User: A lone phenylalanine sits among the arginines of a site on a bacterial transcriptional regulator of the HxlR family. That protein is the target, and the starting design is a 94-residue minibinder.

Target: MEEGTLKSLSLCGDTEDYGARQWDTRADCEVRQILDRIGDKWSLLVIALLDRRMLRFSELRRLIDGVSQRMLTITLRHLERDGLVKRTVHPVVPPRVDYELTPLGVSLHATIQALVDWTEDHQPAIASARDEYDRREGAQEQAVAVDR

Starting binder: SVNLSKKEGKEFVKVLRKYKKKFVEDYDPNKLGTPEYDQDFLDFERESLKVNPAVEGYVDWIREIIIGLYEGHDEDEVLEKLRNFIDELIEKYQ

A model of the two together, with the target as the first chain:
Amino acid sequence: MEEGTLKSLSLCGDTEDYGARQWDTRADCEVRQILDRIGDKWSLLVIALLDRRMLRFSELRRLIDGVSQRMLTITLRHLERDGLVKRTVHPVVPPRVDYELTPLGVSLHATIQALVDWTEDHQPAIASARDEYDRREGAQEQAVAVDR
Amino acid sequence: SVNLSKKEGKEFVKVLRKYKKKFVEDYDPNKLGTPEYDQDFLDFERESLKVNPAVEGYVDWIREIIIGLYEGHDEDEVLEKLRNFIDELIEKYQ
């Protein structure tokens, strides 16, 4: 309970109320904060694209449809701040800036790949569920409209 | 160092002068971070690479200077740094 004065008593993943990790109820939980950042679509795409390769900013932007320069900048800075991406400025003329995964970023990529694999395996089932939902919602709206 | 033909150098200088005007001389802080500002940079990149893809490093470095505006660095210092770098390139290739 009284575990140090410089740290929140919030122990992400440990509470006596659940007997398991607790990361979904506290905004200041570091695990939740990390999940919020990696759950961002731009962060996931950057990590996936940097798998076993080094890319420049312009290459990342061309590969990520719809990302603005501002959003990609913010994303890369956050990933660098979290120790997941390394930014290297090469002392050449013209200067060259490259991005690559750190060892920590590589380990996270392995986890992200498992999520991508799950999504690919279950995309047909998800598409079917969405079609069924839309069919029921459409039929409900048609029945209401006709009754008027 | 990027080697451009005389023709390529003249074309790159035209692109640099056009976008020096947009990014430095006509800088409007109310446009920073808008879709229009982002499109201006994409157009600068496209026009520059059309001259010669080898100039991509210069475009990337100009982007790194502009990023200082998003990170809250002093505007006058960022704009001066940007002006000086673009002028250095213009002098090199004119």
């Amino acid at each position: 309970m009284e575990e140090g004065t410089l740290k929140s008593l919030s122990l992400c993943g440990d509470t006596e109320d659940y007997g398991a990790r607790q990361w979904d109820t506290r905004a200041d939980c570091e695990v939740r904060q990390i999940l919020d950042r990696i759950g961002d679509k731009w962060s996931l795409l950057v990590i996936a694209l940097l798998d076993r390769r080094m890319l420049r900013f312009s290459e990342l932007r061309r590969l990520i449809d719809g990302v603005s320069q501002r959003m990609l900048t913010i994303t890369l800075r956050h990933l660098e701040r979290d120790g997941l991406v390394k930014r290297t400025v090469h002392p050449v003329v013209p200067p060259r800036v490259d991005y690559e995964l750190t060892p920590l970023g590589v380990s996270l990529h392995a986890t992200i790949q498992a999520l991508v694999d799950w999504t690919e395996d279950h995309q047909p089932a998800i598409a079917s569920a969405r079609d069924e939902y839309d069919r029921r919602e459409g039929a409900q709206e048609q029945a209401v409209a006709v009754d008027r | 160092s990027v080697n451009l033909s005389k023709k390529e150098g003249k074309e790159f200088v035209k692109v640099l002068r056009k976008y020096k005007k947009k990014f430095v001389e006509d800088y409007d802080p109310n446009k920073l971070g808008t879709p229009e500002y982002d499109q201006d940079f994409l157009d600068f990149e496209r026009e520059s690479l059309k001259v010669n893809p080898a100039v991509e490093g210069y475009v990337d470095w100009i982007r790194e200077i502009i990023i200082g505006l998003y990170e809250g660095h002093d505007e006058d210092e960022v704009l001066e740094k940007l002006r000086n770098f673009i002028d250095e390139l213009i002098e090199k290739y004119q």

How are mutants of this binder compared?

Advisor: Each is set against the template, meaning the best design so far. All structures and binding outcomes here are computed predictions, and none comes from an experiment.

User: Is the D38N mutant predicted to bind the target more strongly?

Advisor: No, it is predicted to bind more weakly. Asp38, in the binder's second helix, rests against target Ser68 and hydrogen bonds to the backbone of target Gln69. Asparagine is similar in size but uncharged, and may accept that bond less well. The mutant cannot be placed reliably on the target, so this is an inference.

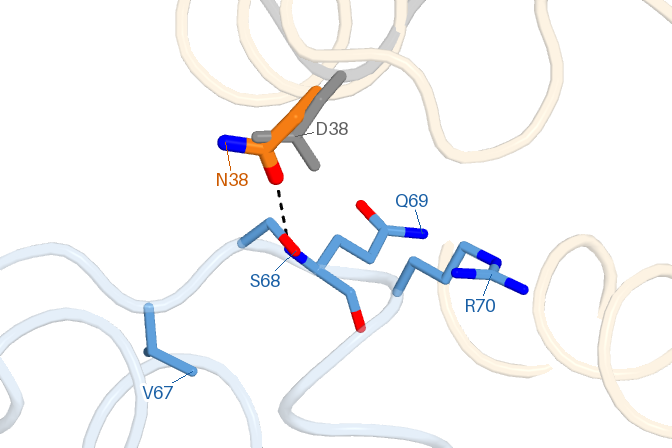
D38N beside target Val67, Ser68, Gln69 and Arg70, with the old side chain in gray, the new one in orange and target residues in blue. Only one of the repeated predictions is pictured each time, with dashes for its possible hydrogen bonds; the text goes by what most predictions agree on, which may be fewer bonds.

User: Does E56K make the binder less effective?

Advisor: Yes, far less effective in the prediction. Glu56, in the binder's third helix, lies against target Arg56 and hydrogen bonds to target Ser58. No dependable complex emerges with lysine, plausibly because its positive charge is repelled by the neighboring target arginines.

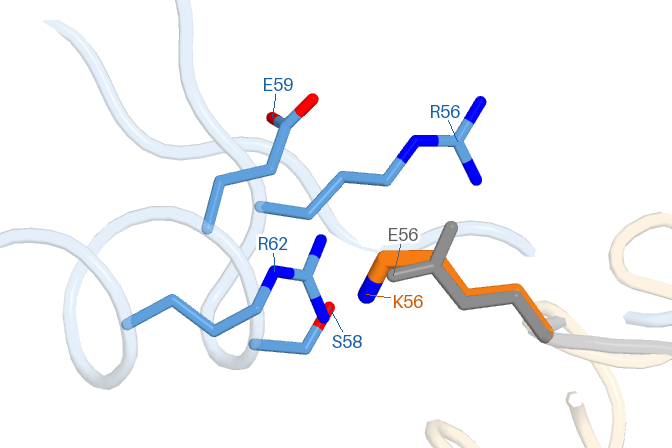
E56K laid onto the earlier design's pose, near target Arg56, Ser58, Glu59 and Arg62.

User: Does D60A reduce how well the binder holds on?

Advisor: Yes, the predicted hold is reduced. Asp60, in the binder's third helix, only grazes target Arg56 and Ser58, and the alanine mutant's placement is uncertain. Such light contact explains little, though an acid could attract the arginine without touching it closely.

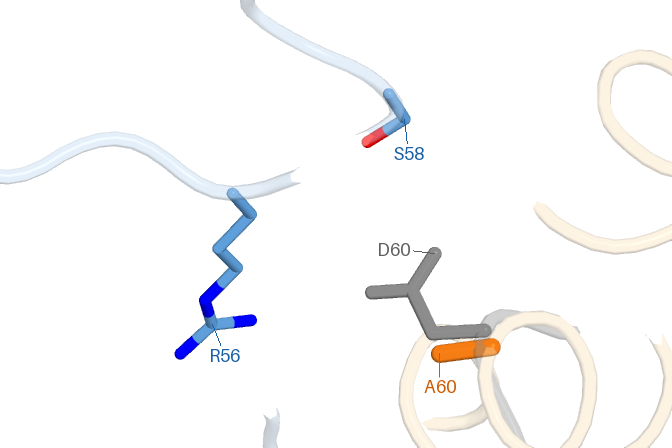
D60A with target Arg56 and Ser58.

User: Is E64Y expected to strengthen binding?

Advisor: Yes, stronger binding is predicted, and this mutant becomes the template. Glu64, in the binder's third helix, forms salt bridges with target Arg77 and Arg87 and touches target Val97. Tyrosine gives up the bridges and lies against Arg87, Val89 and Val97 of the target. Its ring probably covers this partly nonpolar patch better than a carboxylate does.

Elsewhere, binder Ile67 gains contact with target Gln69, and binder Tyr70 and Glu71 with target Thr73. Binder Val2 leaves target Pro94, and binder Glu56 loses its hydrogen bond to target Ser58.

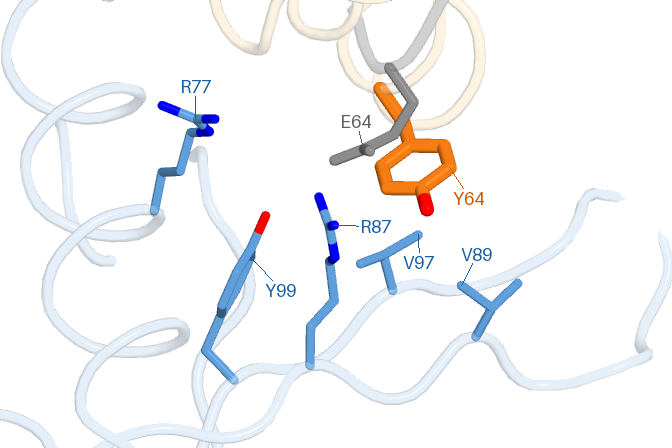
E64Y among target Arg77, Arg87, Val89, Val97 and Tyr99.

User: Does E45D render this template less effective?

Advisor: Yes, it is modelled as less effective. Glu45, in the binder's second helix, pairs with target Arg61 in the starting design, but here it only brushes target Ser58. Aspartate keeps the charge, is one carbon shorter and makes no lasting target contact. Reach may matter, although these contacts are thin evidence.

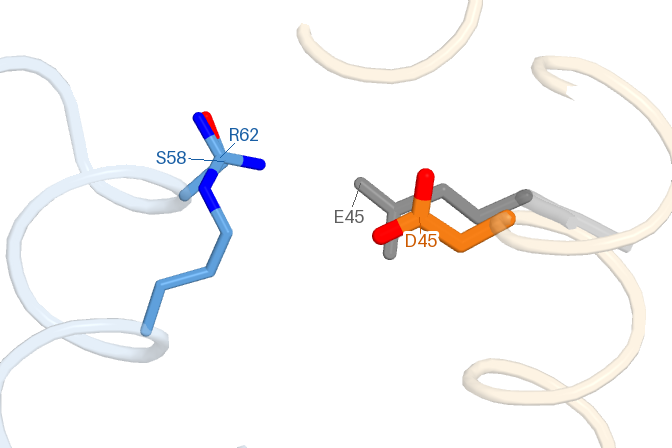
E45D with target Ser58 and Arg62.

User: Does E56D loosen the hold?

Advisor: No, the computed hold is about the same, and the template keeps glutamate. Binder Glu56 now forms salt bridges with target Arg56 and Arg62. Aspartate retains the one to Arg56, while binder Asp60 loses its own bridge to that arginine. Taken with the lysine mutant, this suggests that charge matters more than length at position 56.

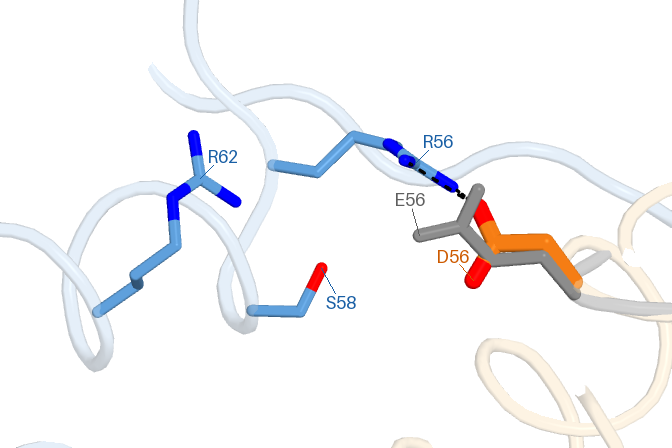
E56D with target Arg56, Ser58 and Arg62.

User: Is the E71V mutant predicted to bind more strongly?

Advisor: Yes, its predicted binding is stronger, so E71V joins E64Y in the template. Glu71, late in the binder's third helix, touches target Thr73 and forms a salt bridge with target Arg87. Valine instead sits against target Arg77, while binder Trp61 shifts from target Val89 to Pro94. Arginine has a hydrocarbon stem as well as a charged tip, which may be why a small nonpolar neighbor suits it.

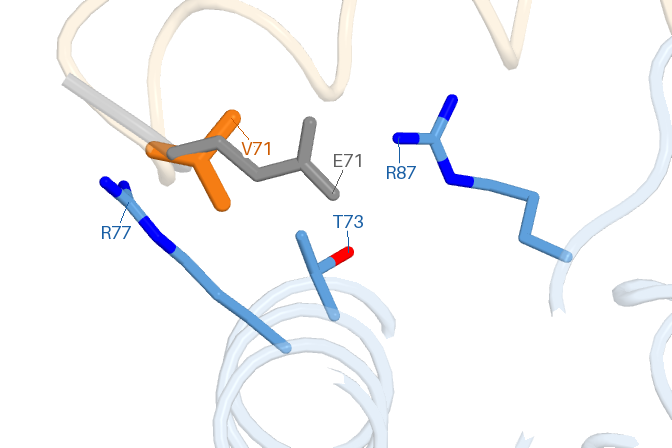
E71V with target Thr73, Arg77 and Arg87.

User: Does D38F make the binder less effective?

Advisor: Yes, it is predicted to be much less effective. Binder Asp38 still meets target Ser68 and bonds to the backbone of target Gln69, whereas the phenylalanine mutant has no trustworthy bound arrangement. The ring cannot make that hydrogen bond and may crowd the backbone, which would fit a larger loss than with asparagine.

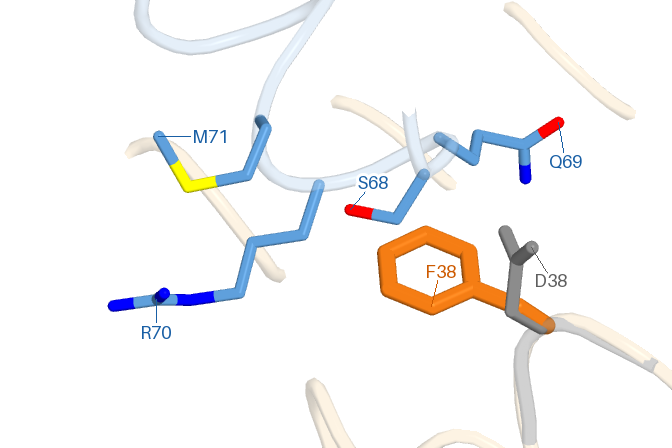
D38F laid onto the earlier design's pose, near target Ser68, Gln69, Arg70 and Met71.

User: Does Y70Q reduce the hold on the target?

Advisor: Yes, the modelled hold falls sharply. Tyr70, in the binder's third helix, lies across target Arg70 and Thr73. With glutamine, it is unclear how the binder sits. A flexible polar chain probably cannot replace the broad surface of the ring.

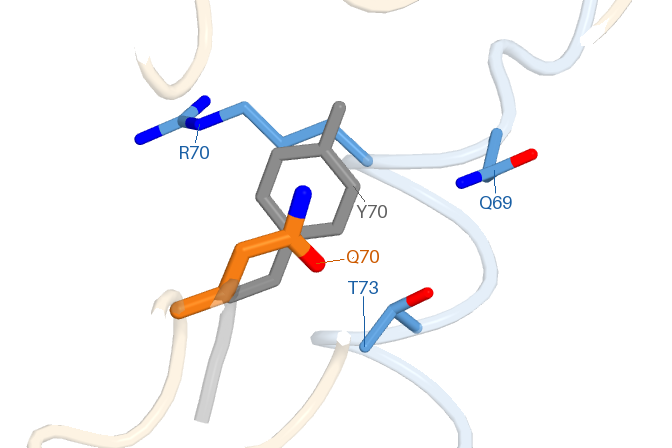
Y70Q with target Gln69, Arg70 and Thr73.

User: Is D60N predicted to give stronger binding?

Advisor: No, predicted binding is far weaker. In this template, binder Asp60 forms a salt bridge with target Arg56. Asparagine preserves the approximate shape but removes the charge, and yields no reliable complex. Since alanine also does worse, the negative charge looks like the important feature.

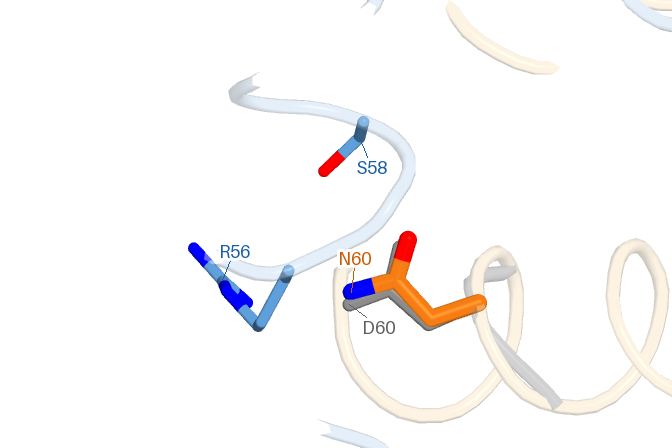
D60N laid onto the earlier design's pose, near target Arg56 and Ser58.

User: Does R63E render the binder less effective?

Advisor: No, it is predicted to be more effective, and the mutation is carried forward with E64Y and E71V. Arg63, in the binder's third helix, touches target Phe57, Ser58 and Gln69, but puts a positive charge near target Arg61. Glutamate keeps the contact with Phe57 and a hydrogen bond to Gln69, and forms a salt bridge with Arg61. Turning repulsion into attraction is the likely benefit.

Binder Asp60 also gains a hydrogen bond to target Ser58. Meanwhile, binder Asp38 loses its contacts with target Ser68 and Gln69, and binder Leu42 eases away from target Arg61.

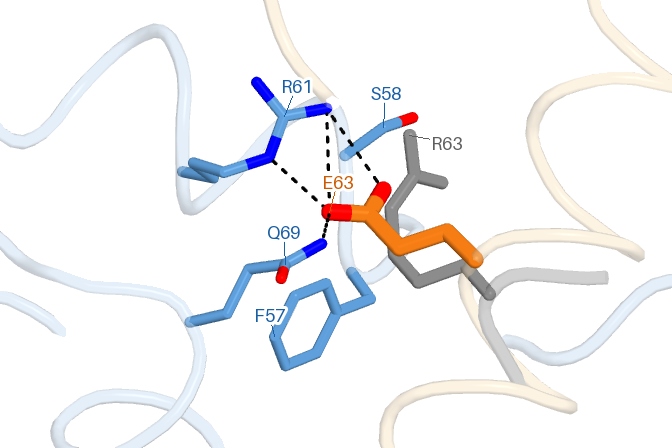
R63E among target Phe57, Ser58, Arg61 and Gln69.

User: Does L42S weaken the new template's hold?

Advisor: No, the predicted hold is essentially unaffected, and the template stays as it is. At this position in the binder's second helix, both leucine and serine merely skim target Arg61, so there seems little to lose. Binder Asp38 regains its earlier contacts, and binder Phe41 moves from target Gln69 to Arg61, with no clear net effect.

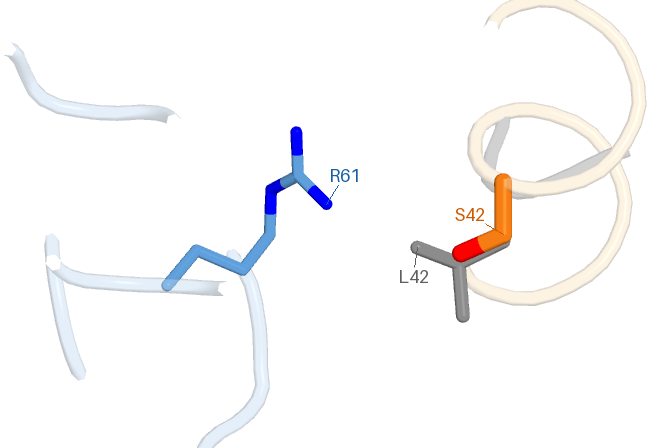
L42S with target Arg61.

User: Is the L69F mutant expected to bind more strongly?

Advisor: No, it is computed to be comparable and is not kept. Although position 69 is in the binder's third helix, neither leucine nor phenylalanine there makes sustained contact with the target. The bond from binder Asp38 to the backbone of target Gln69 returns without evident benefit.

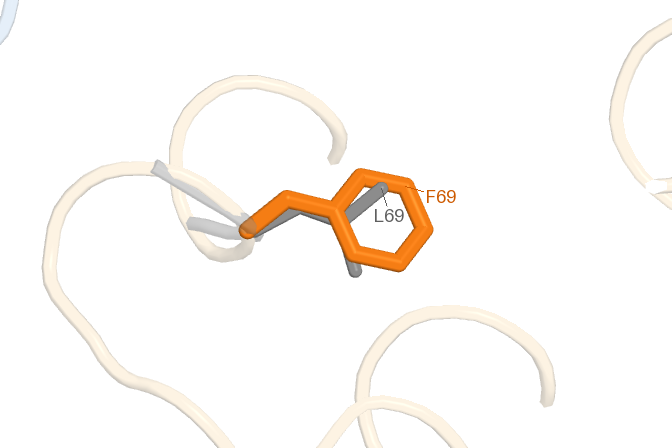
L69F, with no target residue close enough to be drawn.

User: Does F41W make the binder less effective?

Advisor: No, it is about equally effective in the prediction, and phenylalanine stays. Phe41, in the binder's second helix, leans on target Gln69, and tryptophan does the same. The larger ring finds no new partner.

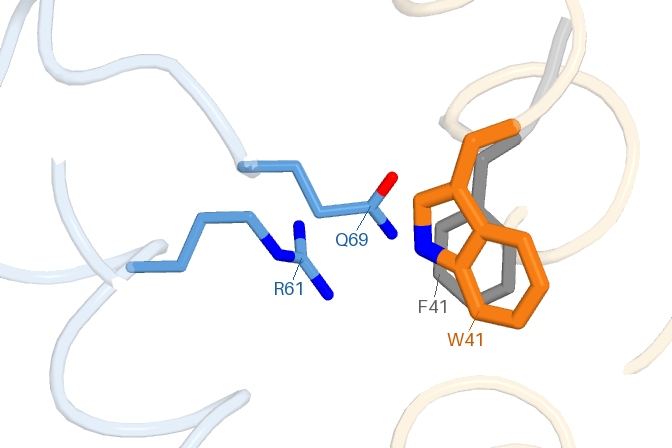
F41W with target Arg61 and Gln69.

User: With R63E in the template, does Y70Q reduce the hold?

Advisor: Yes, the predicted hold is reduced, though less severely than on the earlier template. Binder Tyr70 covers target Gln69, Arg70 and Thr73. Glutamine hydrogen bonds to Gln69 and stays against Arg70, adding a backbone hydrogen bond there, but loses Thr73. Binder Val71 picks up target Thr73, while binder Phe41 loses target Gln69. The new hydrogen bonds apparently do not repay the loss of the ring.

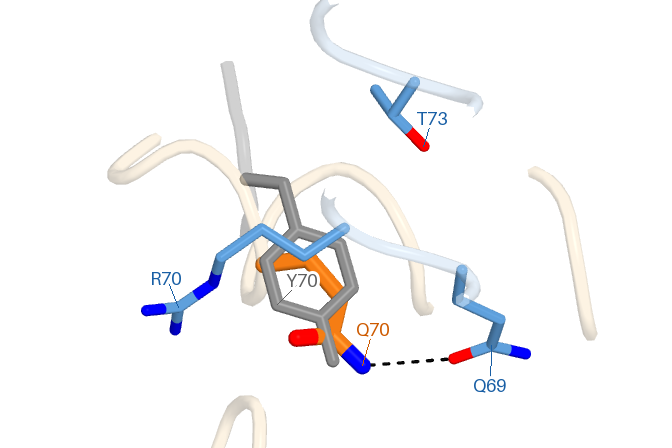
Y70Q beside target Gln69, Arg70 and Thr73.

User: Which design comes out best overall?

Advisor: The template carrying R63E, E64Y and E71V, which is predicted to bind far better than the start and has a confidently modelled interface.

Final binder: SVNLSKKEGKEFVKVLRKYKKKFVEDYDPNKLGTPEYDQDFLDFERESLKVNPAVEGYVDWIEYIIIGLYVGHDEDEVLEKLRNFIDELIEKYQ

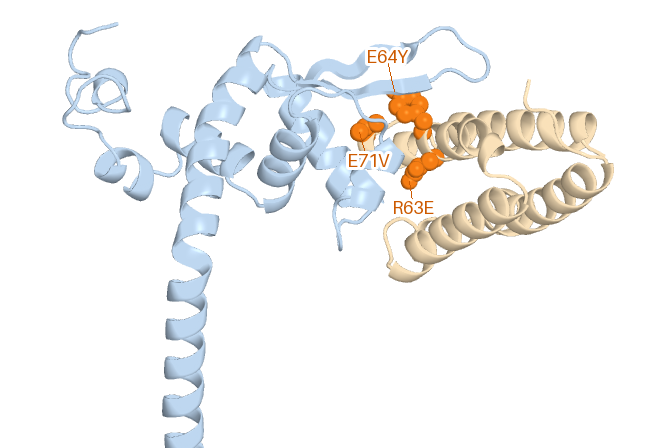
The whole final complex, with the target in pale blue, the binder in pale orange and the side chains that differ from the start as orange spheres.

User: What does this target want from a binder?

Advisor: The predictions favor an interface carried mainly by the binder's third helix, with acids facing the target's Arg56, Arg61 and Arg62. Binder Glu56, Asp60 and Glu63 supply them, helped by Glu45 from the second helix. Position 56 accepts either acid, while position 45 prefers the longer one.

Elsewhere they favor aromatic and nonpolar side chains, even beside arginines. Binder Tyr64 lies against target Arg87 and Val97 and hydrogen bonds to that arginine, binder Val71 meets target Arg77, and binder Tyr70 spans target Gln69, Arg70 and Thr73. Binder Ile67 touches target Phe57 and Thr73, and binder Tyr58, Trp61 and Phe85 gather around target Pro94, though no mutant tests these positions.

Binder positions 41, 42 and 69 tolerate the substitutions tried. The predictions disfavor positive charge at 56 or 63, a neutral residue at 60, and glutamine in place of the ring at 70. They also favor keeping binder Asp38, although that evidence comes from templates in which it still contacts the target.